Target, the thiamine biosynthesis protein ThiS from Bacillaceae (possibly one domain of it): MKLKINGDVVQVPDALKSVKELLEHLKLNDQIIIAEVNEEIIQNEKQNNTQIKENDKIELVRFVGGG
Starting binder, a nanobody: DVQLVESGGGSVQAGGSLRLSCAASGKTLYKYVVGWFRQAPGKEREGVAAGLSAVDITYYADSVKGRFTVSLDNAENTVYLQMNSLKPEDTALYYCAAMRLNMYSVDDPNGYSYWGQGTQVTVSS

Folding the sequences together gives this model.
Amino acid sequence: MKLKINGDVVQVPDALKSVKELLEHLKLNDQIIIAEVNEEIIQNEKQNNTQIKENDKIELVRFVGGG
Amino acid sequence: DVQLVESGGGSVQAGGSLRLSCAASGKTLYKYVVGWFRQAPGKEREGVAAGLSAVDITYYADSVKGRFTVSLDNAENTVYLQMNSLKPEDTALYYCAAMRLNMYSVDDPNGYSYWGQGTQVTVSS
């Protein structure tokens, strides 16, 4: 499926079902990441239960010091 | 556009406290990451704190953790930086900045699209 992530079109496996699984696919699971899906900011505890679909608009930010 | 105006800077003795304000106009800050940055003479601008009120999350640099606190007043559309136990090394020009979510770290000034003009904080020994 195609997603729009931070303004870029990104091809990801169709098997990814949730925001949490997307973050794991992007290798961001060891970081504090805040996600917005289709203009809705996702509470962190809901990332595992928030579904993603074809053409979703996703914005991500790292809420940590970048070092 | 978002317009940011800092206030509350000044001079204080070491161990003292100050509260900086960052008043926003144009858009509400609720969905923005608001960062606090500081720049001392001859040094690069560094991120010290950030917040995103929509998910009630904050970030603090190690040098200020436990001493500085970020908060948002939604009714006033204003972010505060409470600075306690101030040290001479906290002396700097302090800026607030705002960004929508992006892949920059919240302490990276390159991710921020809107900046205030800064307020001076001077901590004397």

ThiS is a small sulfur-carrier protein that works through its glycine-rich C-terminal tail. The site combines greasy strand residues (Ile34, Leu60, Val61) with charged ones (Glu36, Lys57, Glu59, Arg62), then runs into the flexible end, Phe63 to Gly67. Loop residues such as Asn6, Leu28 and Gln43 border it. The model cannot place the starting nanobody on this surface with confidence.

Nothing here was tested in the laboratory: structures and effects on binding alike are computed. Each mutant is compared with the best design so far and replaces it only if it ranks higher. Residues are numbered sequentially along each chain.

## Ala54Met, Tyr59Pro and Ser105Gly

If Ala54Met, Tyr59Pro and Ser105Gly are made together, binding to the target is likely to be poorer. The first two replacements lie in CDR2, the third in CDR3. None of the three positions has a reliably modelled contact before or after, so the contacts do not explain the result. Proline is rigid and glycine unusually flexible, so altered loop shape is one possible cause, but the three effects cannot be separated.

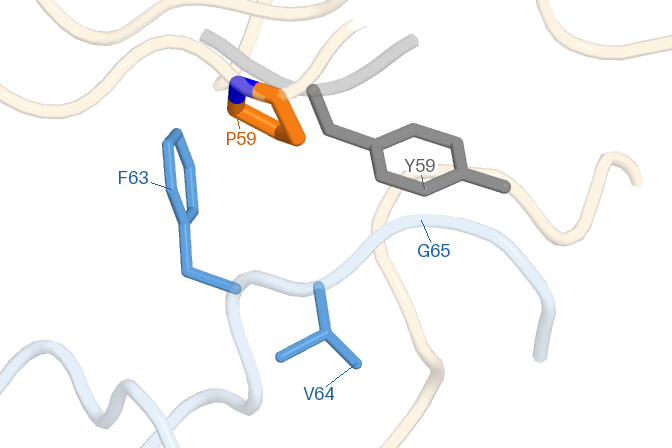
Tyr59Pro, with the old side chain gray, the new one orange and target residues Phe63, Val64 and Gly65 blue. Throughout, dashed lines are the polar contacts of just the one model drawn; the description keeps to bonds found in a majority of the models.

## Ile57Asp, Tyr59Pro, Ser105Gln and Val106Ala

For the variant with Ile57Asp, Tyr59Pro, Ser105Gln and Val106Ala, the interface with the target is predicted to bind worse. Again, neither version is placed dependably. In CDR2, a charge replaces a greasy side chain and proline replaces an aromatic one; in CDR3, position 105 gains a longer polar group and position 106 shrinks. The loss of greasy surface may matter, though no single replacement can be blamed.

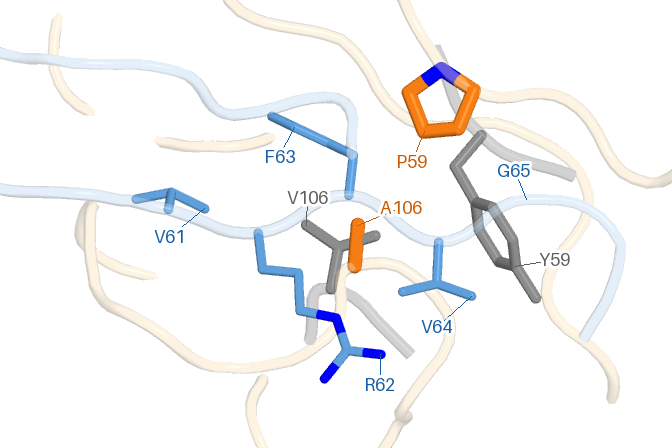
Val106Ala and Tyr59Pro, drawn with target residues Val61, Arg62, Phe63, Val64 and Gly65.

## Ser105Leu

If the binder is given Ser105Leu, it will likely bind the target better. The serine in CDR3 has no dependable contact in the model. The leucine rests against the target's Val64 and Gly65, at the start of the tail. A likely reason is that a greasy side chain suits Val64 better than a small polar one. Leu105 is carried forward.

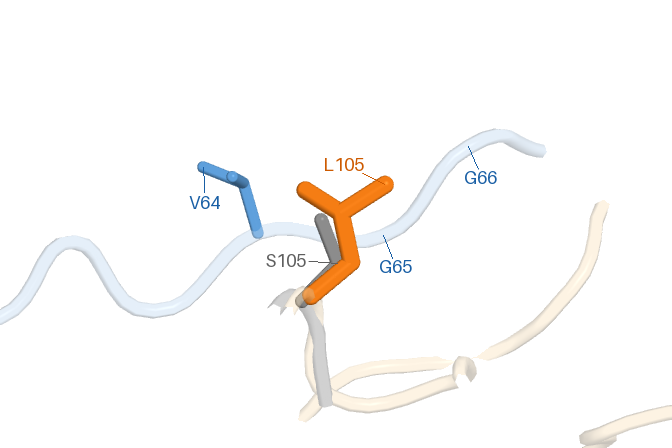
Ser105Leu, with the old binder laid onto the new pose, beside target residues Val64, Gly65 and Gly66.

## Tyr59His, Leu101Pro and Asp107Gly

Quick pass on Tyr59His, Leu101Pro and Asp107Gly: together they seem to hurt predicted binding badly. In the best design so far, Tyr59 lies against the target's Phe63 and Gly65, while Leu101 covers Ile34 and Val61. Asp107 touches Gly65, and its side chain hydrogen-bonds to the backbone of Gly66. The mutant has no trustworthy pose in which to look for these contacts. Losing an aromatic, a greasy and a charged side chain at once plausibly weakens the interface, but their shares are unknown.

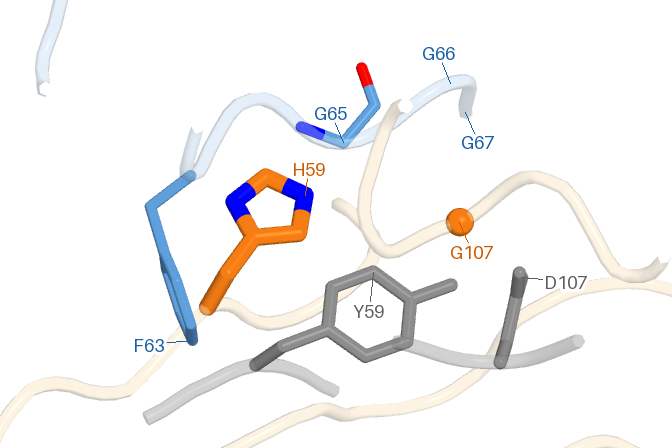
Tyr59His and Asp107Gly, shown with target residues Phe63, Gly65, Gly66 and Gly67.

## Tyr30Asn, Thr58Phe and Leu105His

In comparison to the best design so far, the binder carrying Tyr30Asn, Thr58Phe and Leu105His shows a predicted loss of affinity for the target. Tyr30, in CDR1, makes no lasting contact beforehand, and Thr58, in CDR2, only grazes Phe63. Leu105 has more to lose, since it sits against Val64 and Gly65. Histidine is more polar than leucine and may suit Val64 less well. The mutant's own contacts are not reliably modelled, and the other two replacements may contribute.

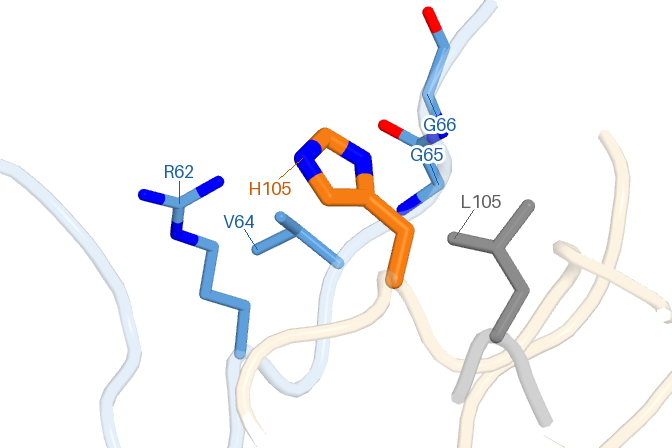
Leu105His, near target residues Arg62, Val64, Gly65 and Gly66.

## Asp107Asn

If Asp107Asn is made, binding to the target is likely to be poorer. This CDR3 aspartate touches Gly65 and hydrogen-bonds through its side chain to the backbone of Gly66. Asparagine is nearly the same size and can also hydrogen-bond, but it has no charge. The prediction therefore suggests that the negative charge matters here. No dependable pose shows what the asparagine does instead.

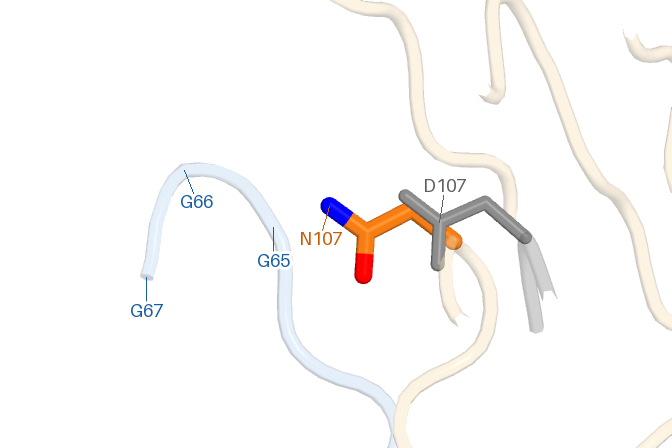
Asp107Asn, with target residues Gly65, Gly66 and Gly67.

## Asp107Glu

For the Asp107Glu variant, the interface with the target is predicted to bind worse. Glutamate keeps the negative charge of aspartate but has a longer side chain. The earlier contacts with Gly65 and the backbone of Gly66 are no longer modelled with confidence. Charge alone is apparently not enough, and the shorter side chain probably fits better beside these glycines.

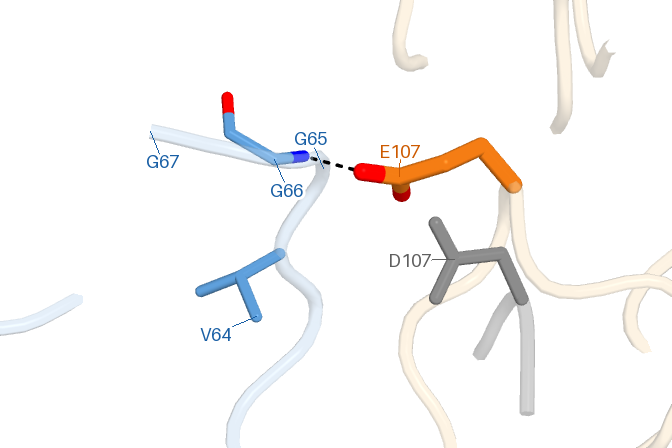
Asp107Glu, with target residues Val64, Gly65, Gly66 and Gly67.

## Val106Ile

If the binder is given Val106Ile, it will likely bind the target worse. Val106, in CDR3, lies against the target's Phe63 and Val64, and its backbone pairs with that of Val64 through a hydrogen bond. Isoleucine is just as greasy but slightly larger. The extra bulk may not fit, although the model gives no reliable pose for the mutant that would confirm this.

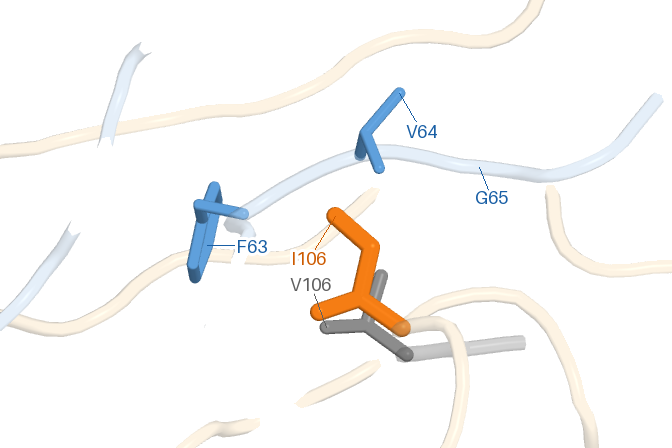
Val106Ile, beside target residues Phe63, Val64 and Gly65.

## Ile57Leu, Leu101Ser and Met103Leu

Quick pass on Ile57Leu, Leu101Ser and Met103Leu: together they seem to help predicted binding. Leu57 keeps the contacts of Ile57 with the target's Ile34 and Phe63. Ser101 gives up Ile34 and Val61 for a hydrogen bond to Glu59. Leu103 leaves Asn6 for Leu28, Leu60 and Arg62, and its backbone hydrogen-bonds to Arg62. Elsewhere, the binder's Lys31 forms a salt bridge with Glu36, the backbones of Asn102 and Leu60 pair, and Val106 loses its contact with Val64. A polar group facing Glu59 and a greasy one facing Leu28 and Leu60 look well matched, but the credit is shared. All three replacements are carried forward.

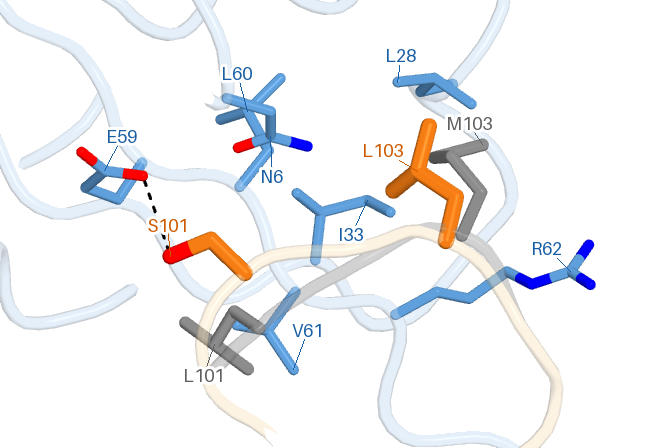
Met103Leu and Leu101Ser, with the old binder laid onto the new pose, among target residues Asn6, Leu28, Ile33, Glu59, Leu60, Val61 and Arg62.

## Leu57Thr, Ser101Phe and Tyr104Asp

In comparison to the best design so far, the binder carrying Leu57Thr, Ser101Phe and Tyr104Asp shows a predicted loss of affinity for the target. Thr57 still reaches Ile34 and Phe63, and residue 104 only brushes Arg62 either way. Phe101 spreads over seven target residues, including Ile34, Ile41 and Val61, but the serine's hydrogen bond to Glu59 is gone. So is the salt bridge between Lys31 and Glu36. Lost polar pairing may outweigh the added greasy contact, though the replacements were made together.

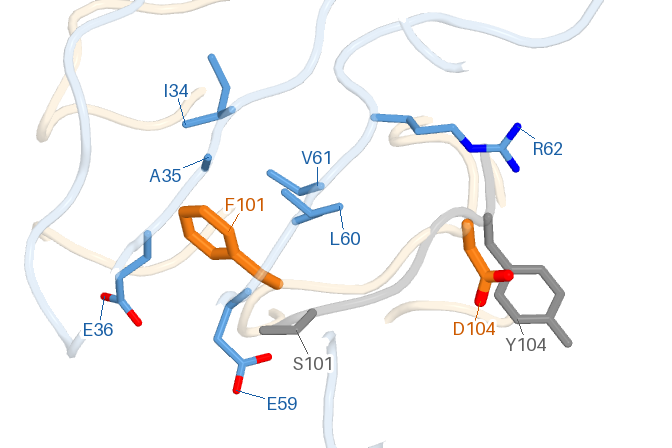
Ser101Phe and Tyr104Asp, with target residues Ile34, Ala35, Glu36, Glu59, Leu60, Val61 and Arg62.

## Leu52Gln

If Leu52Gln is made, binding to the target is likely to be better. Both the leucine and the glutamine, in CDR2, lie against the target's Ile34 and Phe63, so the direct contacts do not explain the gain. The changes are nearby: the backbone of Ala54 now hydrogen-bonds to Gln43, Val55 touches Gln43, and Leu103 reaches Val61. Gln52 may favor this arrangement indirectly. It is carried forward.

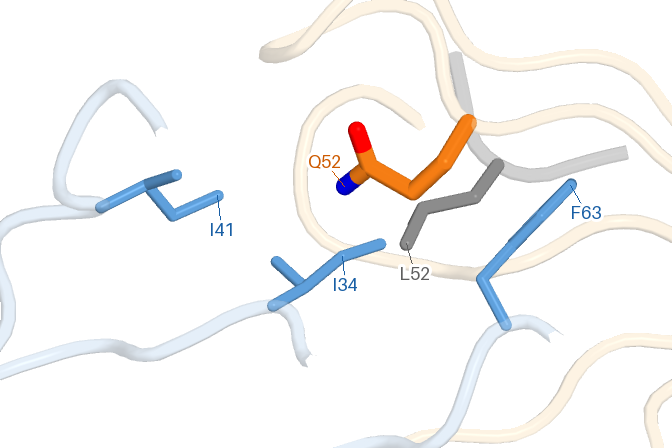
Leu52Gln, with target residues Ile34, Ile41 and Phe63.

## Ser101Phe

For the Ser101Phe variant, the interface with the target is predicted to bind far worse. Made alone, the replacement again covers a wide patch: Ile34, Glu36, Ile41, Glu59, Leu60 and Val61. It also gives up the serine's hydrogen bond to Glu59, and Lys31 no longer rests against Glu36. More contact is evidently not better here; a large aromatic probably disturbs a spot that suits a small polar group.

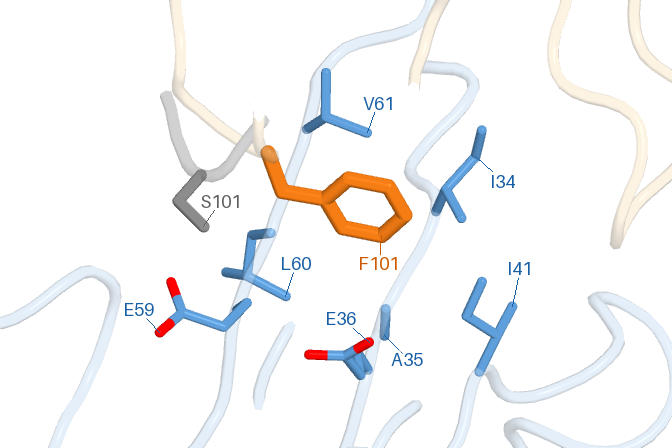
Ser101Phe, with target residues Ile34, Ala35, Glu36, Ile41, Glu59, Leu60 and Val61.

## Asp107Thr

If the binder is given Asp107Thr, it will likely bind the target worse. Threonine still touches Gly65, but its side chain hydrogen-bonds to the backbone of Gly65 instead of Gly66. One hydrogen bond thus replaces another, while the negative charge disappears. As with asparagine, the missing charge is a plausible reason for the loss.

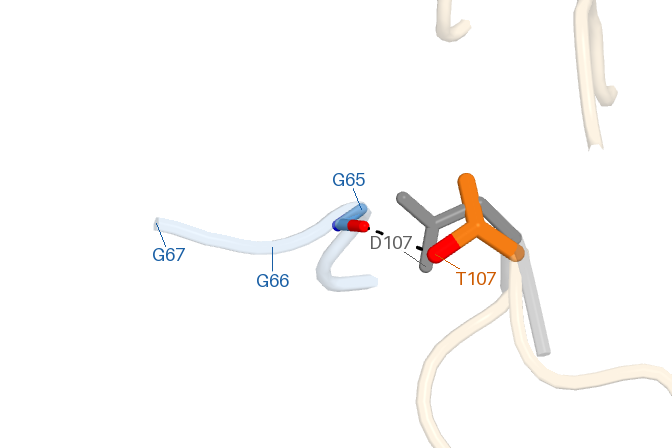
Asp107Thr, with target residues Gly65, Gly66 and Gly67.

## Tyr30Asn, Lys31Ser, Tyr59Leu and Ser101Gly

Quick pass on Tyr30Asn, Lys31Ser, Tyr59Leu and Ser101Gly: together they seem to hurt predicted binding severely. Beforehand, Tyr30 only grazes Ile41. Lys31 forms salt bridges with Glu36 and Glu39, and Tyr59 touches Phe63 and Gly65 while its side chain hydrogen-bonds to the backbone of Gly67. Ser101 hydrogen-bonds to Glu59. The replacements remove a positive charge and several polar groups, a likely cause of the loss, but no one change can be singled out. The mutant's pose is unreliable.

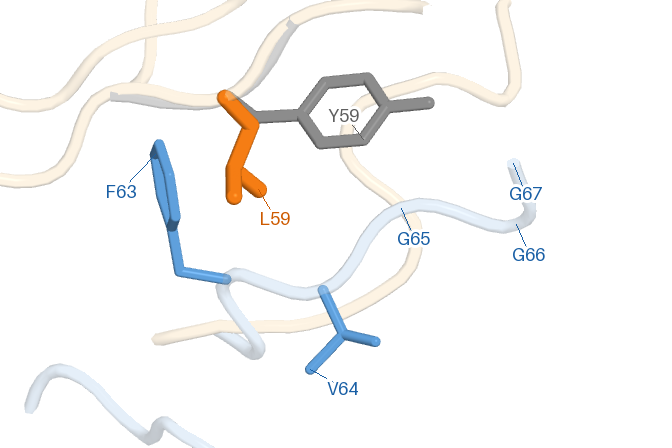
Tyr59Leu, with the variant laid onto the earlier design's pose, beside target residues Phe63, Val64, Gly65, Gly66 and Gly67.

## Ser53Trp, Arg100Lys, Asn102Ser and Ser113Asp

In comparison to the best design so far, the binder carrying Ser53Trp, Arg100Lys, Asn102Ser and Ser113Asp shows a predicted gain in affinity for the target. Lys100 keeps the salt bridge to Glu36, though it lies near the target's like-charged Lys57. The backbone at 102 now pairs with Arg62 as well as Leu60. Residues 53 and 113 make no lasting contact before or after. Elsewhere, Ser101 adds a hydrogen bond to Asn6, Val33 meets Val61 and Asp62 meets Gly67, while Lys31 loses its salt bridge with Glu36. The extra polar pairing may help, but the credit cannot be divided. All four replacements are carried forward.

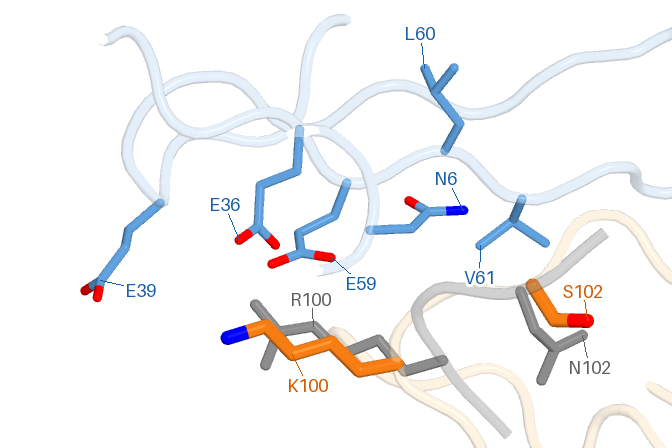
Asn102Ser and Arg100Lys, with target residues Asn6, Glu36, Glu39, Glu59, Leu60 and Val61.

## Ala50Leu, Ser102Tyr and Leu103Ile

If Ala50Leu, Ser102Tyr and Leu103Ile are made together, binding to the target is likely to be much poorer. Ala50 barely meets Phe63 beforehand, the backbone of Ser102 pairs with Leu60 and Arg62, and Leu103 rests on Leu28 and Leu60. None of these contacts can be traced dependably in the mutant. Added bulk at 50 and 102 may crowd the interface, and the changed shape at 103 may also matter; the trio does not show which dominates.

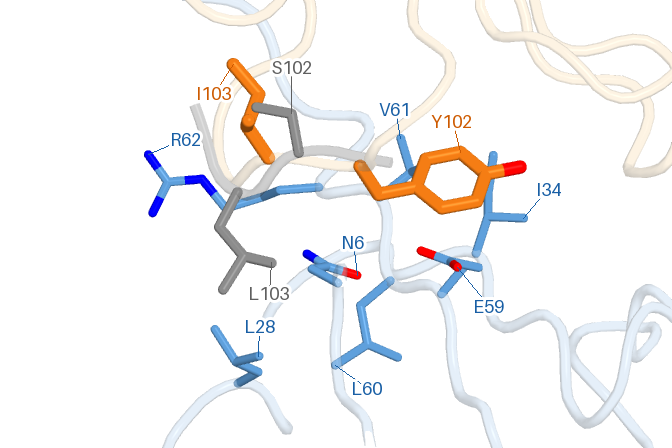
Ser102Tyr and Leu103Ile, with the variant laid onto the earlier design's pose, among target residues Asn6, Leu28, Ile34, Glu59, Leu60, Val61 and Arg62.

## The final design

The best design overall is the mutant that added Ser53Trp, Arg100Lys, Asn102Ser and Ser113Asp to the earlier gains, Leu52Gln, Ile57Leu, Leu101Ser, Met103Leu and Ser105Leu. It is predicted to bind far better than the starting nanobody, with moderate confidence in its interface.

Final binder: DVQLVESGGGSVQAGGSLRLSCAASGKTLYKYVVGWFRQAPGKEREGVAAGQWAVDLTYYADSVKGRFTVSLDNAENTVYLQMNSLKPEDTALYYCAAMKSSLYLVDDPNGYDYWGQGTQVTVSS

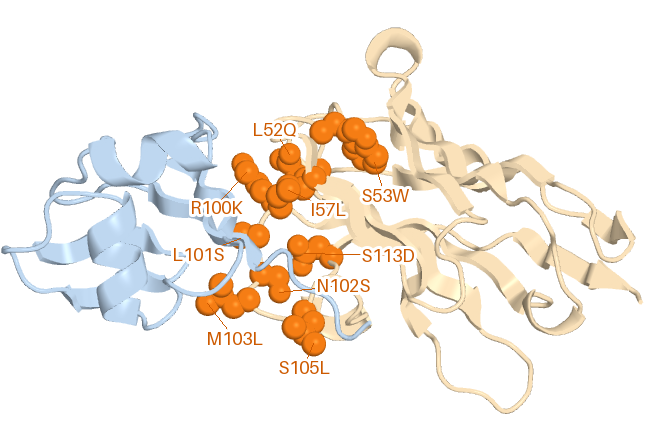
The whole final complex, with the target pale blue, the binder pale orange and the side chains that differ from the start shown as orange spheres.

## What this target wants from a binder

The predictions favor a CDR3 that runs along the target from Glu59 into the glycine tail, supported by CDR2. Position 107 has the clearest preference: aspartate outranks asparagine, glutamate and threonine, each tried alone, so both its charge and its short length seem to count. Position 105 favors leucine over serine beside Val64, and position 106 favors valine over the larger isoleucine.

Position 101 favors a small polar serine near Glu59 and Asn6. Phenylalanine there is predicted to be harmful even though it touches more of the target. Leucine at 103 suits Leu28 and Leu60, but it was only ever changed alongside other residues.

In CDR2, glutamine is favored at 52. A greasy residue at 57 and tyrosine at 59 fit the modelled contacts with Phe63 and the tail, though neither was tested alone. A positive charge at 100 can pair with Glu36, and Lys31 offers polar contact with Glu39; these preferences are also tentative.

What to avoid, on these predictions, is disturbing Asp107, adding bulk at 106 or placing a large aromatic at 101. Proline at 59 and extra bulk at 50 or 102 appear only in mutants that ranked lower, so they call for caution, not a firm rule.